Side-chain changes in a minibinder against a DUF1850 protein

The target was a DUF1850 domain-containing protein from Pseudomonadota: MSGLCAVAAAGLSLLTSSDDFTLAWTHSVEKVEWREDWRVESGRLHLHQASVMGSGAGMEPPPEAVLRNGRWVWHPGIAQDEIVLARSDFTADWRLCVDGVCGELHKEKGQTRLRACP

The starting minibinder had 83 residues: MTVEERQKAAEKIVGDLYENPDNPDKVIELLKEYAKEFDGKQKKFLLKFAKYLEKMQKKSAMKARMMIIQAFKLVRIVFVLNL

Predicted structure:
């Protein structure tokens, strides 16, 4: 069984056993939410959908984005072995969402590396 | 550039911005310098973000600082996700 793990000093820490997860964050200035819908497949992390409400702090959505339910949606189609997130105590943090329930991504702040669980 | 090369570039840029969240003038300078090293979407983003920070710092130092800190996520989106 796969799932998403965080890389920690003592090894991998389980974040969710689900193969489908969303990384979300809200821009502190523009107050718009960004979402990345990921899937664990074959030991890799696949970003199949991204979305944002509004302009995203002066950025435009990609030209291929389509407006759906108040969000601009597009499909990056990128696969990575590892997600690297820079996290900070100064602004709202990343949220991990599974099956519509969102919570804190990881208790430890700083640079966080995410991988498919073994 | 490969996804891996874009990720390394993004990590370097984010690191420099992360060390200067209270110095918008330095961040603006760094963004303009980095923009010289890229083309296309990456260059456009870096220049637009620098211009946006120039406008924001004149209105509110706190908002400029928050934008710099939030840049961690935006740089990743443009460089790694190539958007």
């Amino acid at each position: 069984m796969s799932g998403l793990c965080a890389v920690a000093a003592a090894g991998l820490s389980l974040l969710t056993s689900s193969d489908d997860f969303t990384l979300a964050w809200t821009h502190s200035v523009e107050k718009v939410e960004w979402r990345e819908d990921w899937r664990v497949e074959s030991g890799r992390l696949h970003l199949h959908q991204a979305s944002v409400m509004g302009s995203g702090a002066g950025m435009e959505p990609p030209p291929e984005a389509v407006l759906r339910n108040g969000r601009w949606v597009w499909h990056p189609g990128i696969a990575q072995d590892e997600i690297v997130l820079a996290r900070s105590d100064f602004t709202a943090d990343w949220r991990l969402c599974v099956d519509g329930v969102c919570g804190e991504l990881h208790k430890e702040k700083g640079q966080t590396r995410l991988r498919a669980c073994p | 550039m490969t996804v891996e090369e874009r990720q390394k570039a993004a990590e370097k840029i984010v690191g420099d911005l992360y060390e200067n969240p209270d110095n918008p003038d330095k961040v603006i300078e760094l963004l303009k310098e980095y923009a010289k090293e890229f083309d296309g979407k990456q260059k456009k983003f870096l220049l637009k973000f620098a211009k946006y920070l120039e406008k924001m710092q004149k209105k509110s130092a706190m908002k400029a600082r928050m934008m710099i800190i939030q840049a961690f996520k935006l740089v990743r989106i443009v460089f790694v996700l190539n958007l």

All structures and binding effects described here, however plausible, were computed rather than measured.

The first step changed binder Arg76 to Lys in helix 4, where the arginine formed a salt bridge with target Glu36 and lay against Leu85. The change was predicted to hurt binding, and no reliable pose emerged. Lysine kept the charge, so the reach or shape of arginine may have mattered.

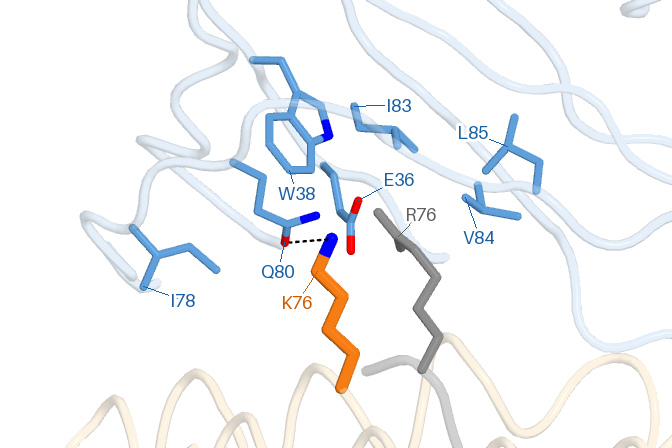
Arg76 to Lys near target Glu36 and Leu85, with the old side chain gray, the new one orange and target residues blue. Dashes in these pictures mark polar contacts in a single prediction; the discussion ignores those that don't recur across predictions.

The next step combined Glu11 to Ser in helix 1 with Arg65 to Gly in helix 4. The old residues touched target Val84 and Phe90, respectively. The variant's predicted affinity sank below that of the parent sequence, the best design so far, and its placement was uncertain. Lost packing or a helix loosened by glycine could have been responsible.

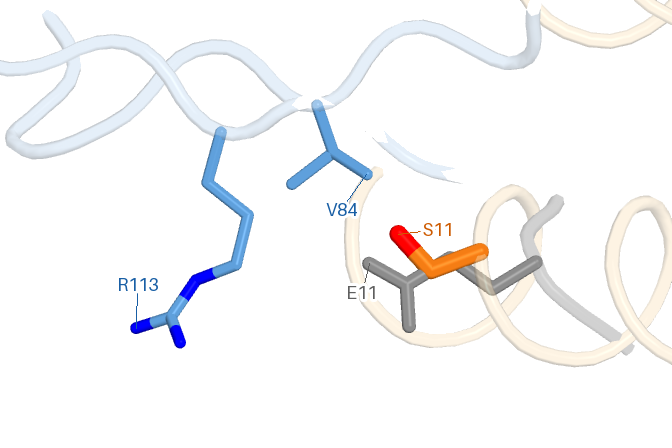
Glu11 to Ser, with target Val84 and Arg113.

Glu11 to Asp alone shortened the binder side chain resting on target Val84. This decreased the computed affinity and left the pose unresolved, suggesting that charge alone was not enough in this setting.

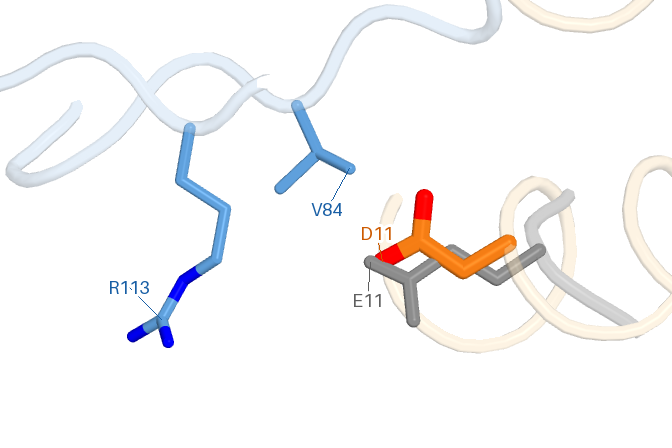
Glu11 to Asp, with target Val84 and Arg113.

Tyr52 to Trp enlarged a helix 3 residue that had no persistent target contact. Engagement was expected to be preserved. Tryptophan found no lasting partner either, which probably explained the tolerance.

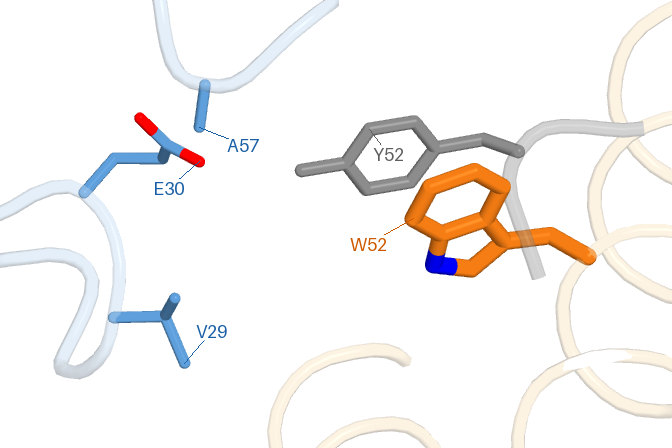
Tyr52 to Trp, with target Val29, Glu30 and Ala57.

Binding was next evaluated for Val80 to Pro, at a helix 4 position that grazed target Ile78 and Gln80. The prediction worsened, with no dependable pose. Proline lacks a backbone amide hydrogen and may have disrupted the helix.

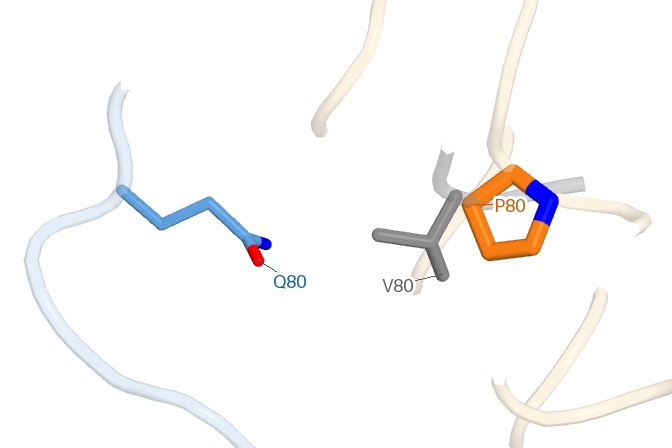
Val80 to Pro, laid onto the parent pose beside target Gln80.

Glu11 to Asp was then paired with Leu83 to Asp. Binder Glu11 touched target Val84, while the terminal Leu83 lay against target Pro62 and Trp74. Predicted affinity stayed about level. Asp11 only brushed target Gln111, Asp83 held no contact, and binder Gln70 lost its hydrogen bond to target Ser28. These contacts did not explain why the pair fared better than Asp11 alone.

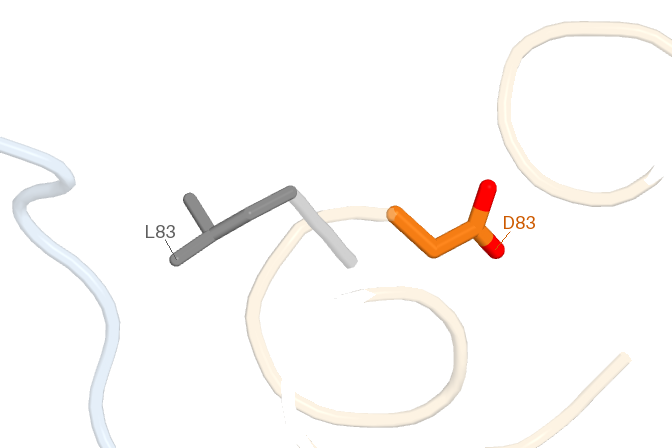
Leu83 to Asp, with the old binder laid onto the new pose and no target residue close enough to draw.

Gln70 to His and Arg76 to Val were made together in helix 4. Gln70 had touched target His27 and hydrogen-bonded to Ser28 and Thr91, and Arg76 had paired with target Glu36. The changes decreased the modelled affinity and gave no trustworthy pose. Either polar site could have accounted for the loss.

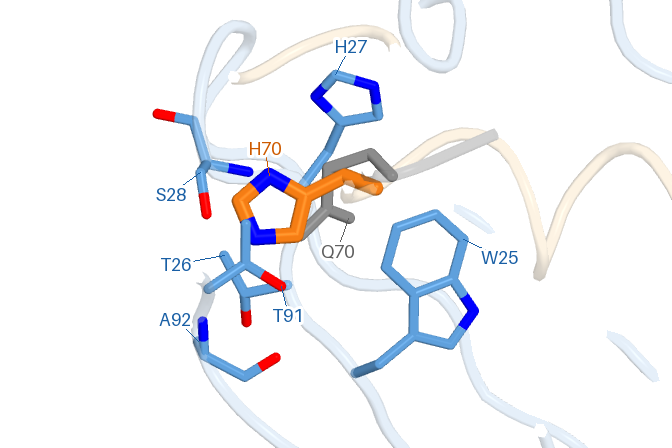
Gln70 to His, laid onto the parent pose near target His27, Ser28 and Thr91.

Arg76 to Asn put a short, neutral amide where the binder had met target Glu36 and Leu85. Engagement was expected to be impaired, and the binder could not be placed reliably. The salt bridge was presumably lost with nothing to compensate.

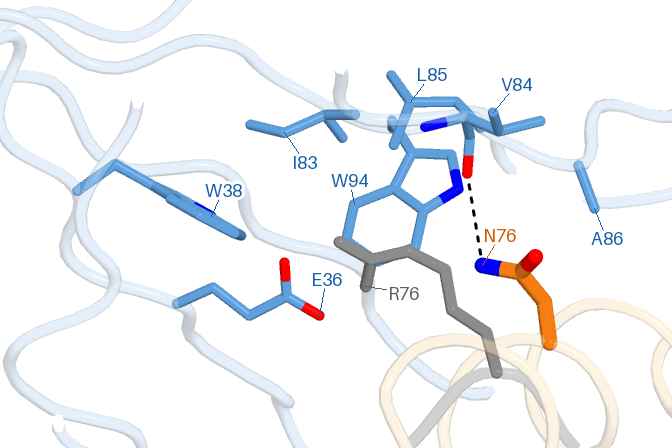
Arg76 to Asn, with target Glu36, Val84 and Leu85.

Leu83 to Phe altered the binder residue lying on target Pro62 and Trp74, and was predicted neither to help nor to hurt binding. The ring kept both partners and also reached target Trp34, Met59, Glu60 and Pro61. As aspartate had been tolerated too, the chain end probably contributed little.

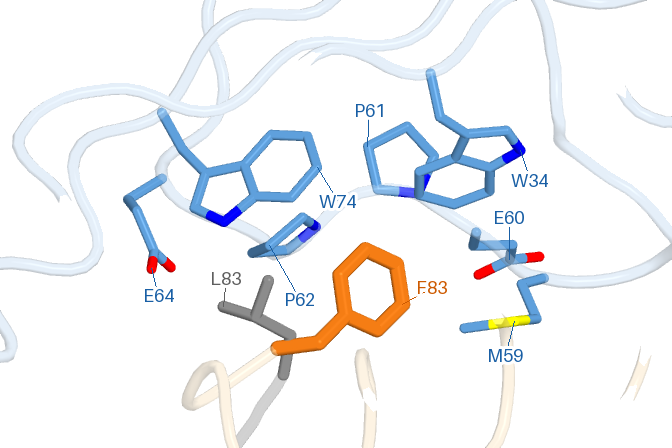
Leu83 to Phe, with target Trp34, Met59, Pro62 and Trp74.

Ile69 to Val trimmed a helix 4 residue that met target Phe90 and Thr91. Computed affinity remained close to that of the parent sequence. Valine retained both contacts, so the extra carbon appeared dispensable.

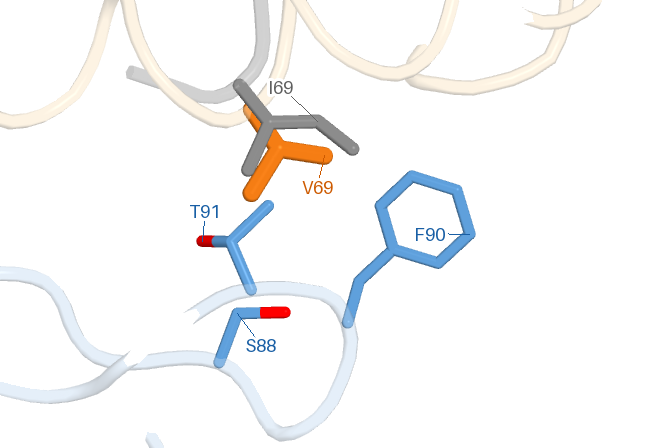
Ile69 to Val, with target Ser88, Phe90 and Thr91.

Still on the starting sequence, Tyr18 to Gln replaced a helix 1 ring that grazed target Arg87. The change increased predicted affinity and entered the parent sequence. Gln18 made no stable contact, but binder Lys48, Tyr52 and Lys63 now met target Gly58, Ala57 and Val29, respectively, while contacts with target Gln80, Phe90 and Pro62 lapsed. The benefit may have been indirect, as nothing local explained it.

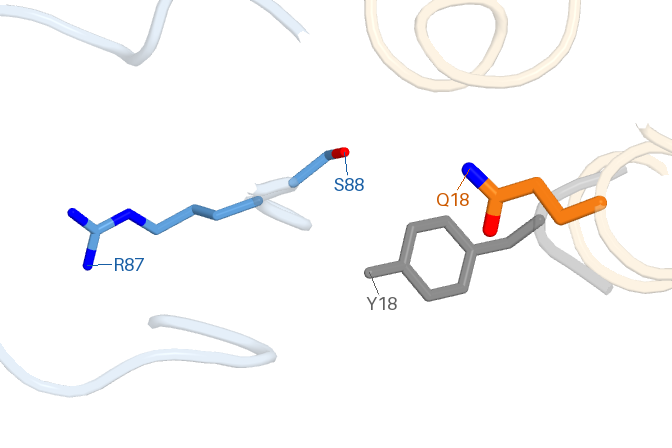
Tyr18 to Gln, with target Arg87 and Ser88.

Lys73 to Arg concerned a helix 4 residue that lay against target Trp25 and Trp94 and hydrogen-bonded to the Ala92 backbone. Engagement was expected to be severely impaired, and no credible pose was found. The broad guanidinium group may not have fitted a site that accommodated the slender lysine.

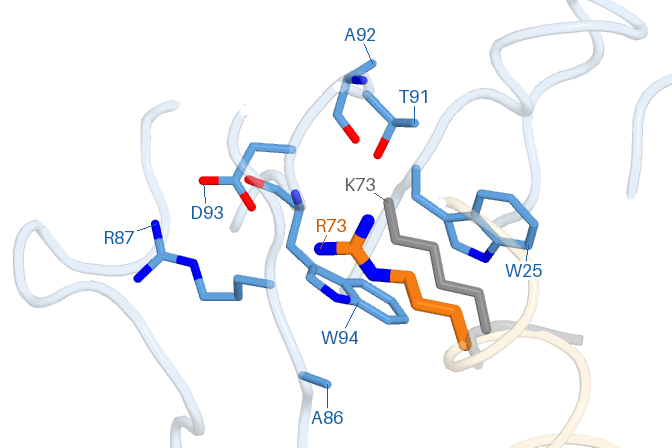
Lys73 to Arg, laid onto the parent pose among target Trp25, Ala92 and Trp94.

Binding was then computed for Met56 to Tyr, at a helix 3 position touching target Val29, and came out about the same. Tyrosine kept that contact and added a hydrogen bond to target Glu30, which perhaps only replaced bonds to water. The change was not retained.

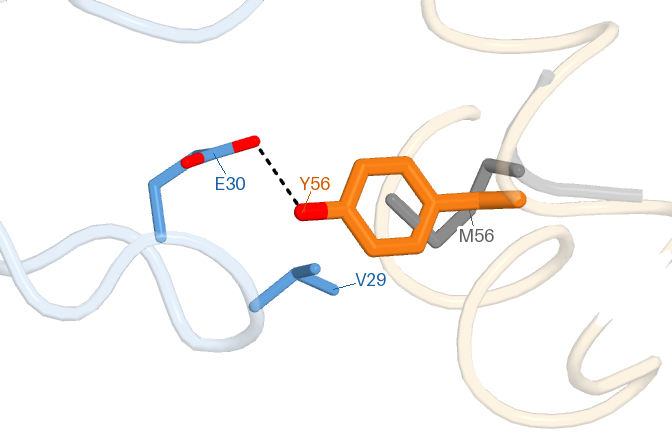
Met56 to Tyr, with target Val29 and Glu30.

Met67 to Arg introduced a charge where helix 4 rested on target Val29 and Ala57. Predicted affinity fell below that of the parent sequence. Arginine scarcely reached Val29, the pose shifted, and binder contacts with target Ala57, Gly58 and Met59 were lost. This nonpolar patch probably suited methionine better.

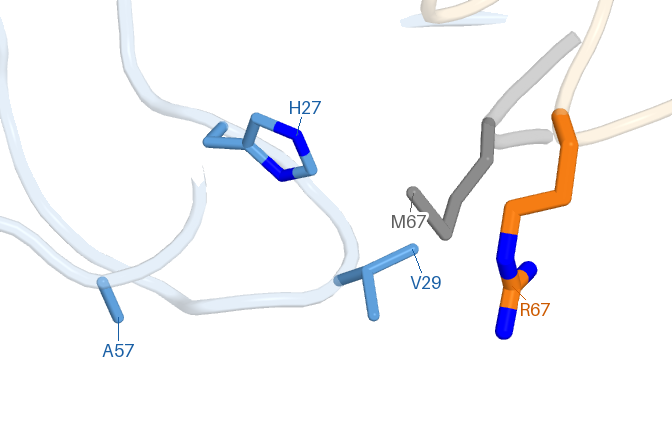
Met67 to Arg, with target His27, Val29 and Ala57.

Gln70 to Asp came next. In the parent sequence, this glutamine touched target Trp25, His27 and Thr91 and hydrogen-bonded to the backbone of Thr26 and Ser28. The change greatly increased predicted affinity and was carried forward. Asp70 lay against target Trp25 and bonded to both the backbone and side chain of Ser28, suggesting that a short carboxylate matched the donors of this loop. Helix 1 also gained packing on target Ile78, Gln80 and Val84, although contacts with target Ala57 through Met59 lapsed.

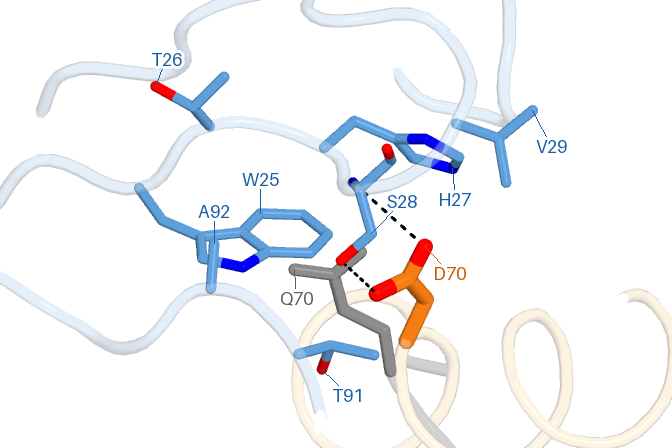
Gln70 to Asp, with target Trp25, His27 and Ser28.

Ile69 to Glu was combined with Arg76 to Leu. The binder's isoleucine had touched target Phe90 and Thr91, and its arginine target Glu36 and Leu85. Engagement was expected to be enhanced, and both changes joined the parent sequence. Glu69 hydrogen-bonded to the backbone of target Asp89, Phe90 and Thr91 and to the Thr91 hydroxyl, despite the nearby negative charge of Asp89. Leu76 settled on target Val84 and Ala86. Together these contacts may have outweighed the lost salt bridge, but neither change was tested alone.

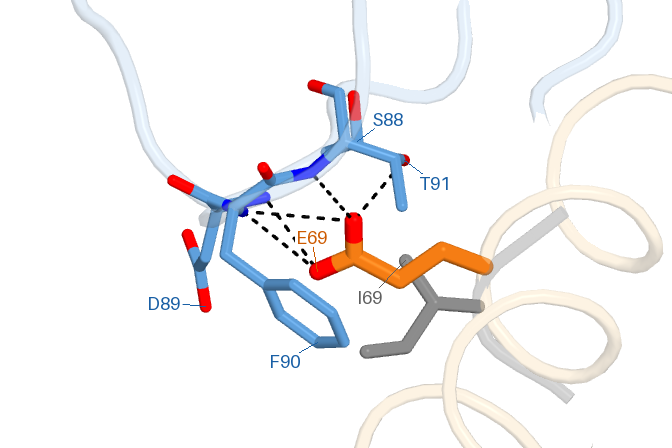
Ile69 to Glu, with target Ser88, Asp89, Phe90 and Thr91.

Arg65 to Ile replaced a binder residue lying on target Phe90. Modelled binding was neither helped nor hurt, and the parent sequence stood. Isoleucine met the same ring, suggesting that this contact did not require a charge.

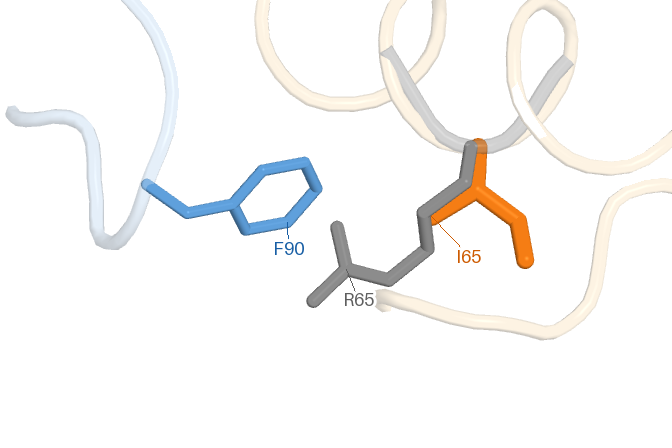
Arg65 to Ile, with target Phe90.

The best design, predicted to bind far better than the start, carried Tyr18 to Gln, Ile69 to Glu, Gln70 to Asp and Arg76 to Leu: MTVEERQKAAEKIVGDLQENPDNPDKVIELLKEYAKEFDGKQKKFLLKFAKYLEKMQKKSAMKARMMIEDAFKLVLIVFVLNL

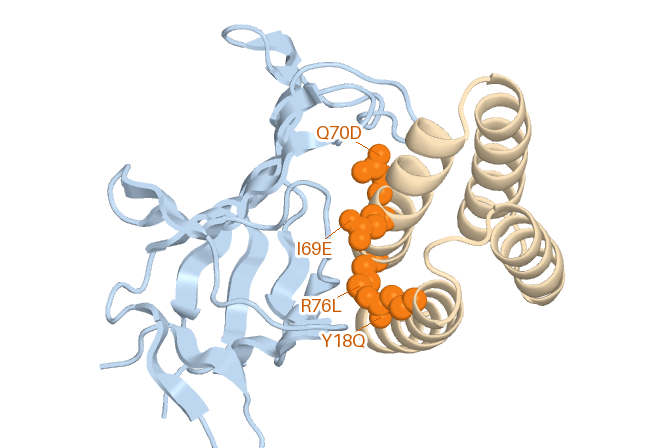
The final complex, with the target pale blue, the binder pale orange and the side chains changed from the start as orange spheres.

Overall, the predictions favored an interface carried by binder helix 4, with carboxylates facing target loops: aspartate at position 70 beside Ser28 and, in combination with binder Leu76, glutamate at 69 beside Asp89 through Thr91. They favored lysine at 73, which in the final model lay against target Trp25 and Trp94 and paired with Asp93, and methionine over arginine at 67. Binder Leu74, Ile77 and Leu81 covered a nonpolar surface including target Trp25, Trp34 and Leu47, although they were never varied. In helix 1, glutamine was preferred at 18, and glutamate was the safer choice at 11, near target Val84 and Arg113.

The predictions disfavored arginine at binder position 73, proline at 80, and lysine or asparagine as a lone replacement for Arg76. Larger aromatic side chains at 52, 56 and 83 brought no clear predicted gain, even where they added contacts.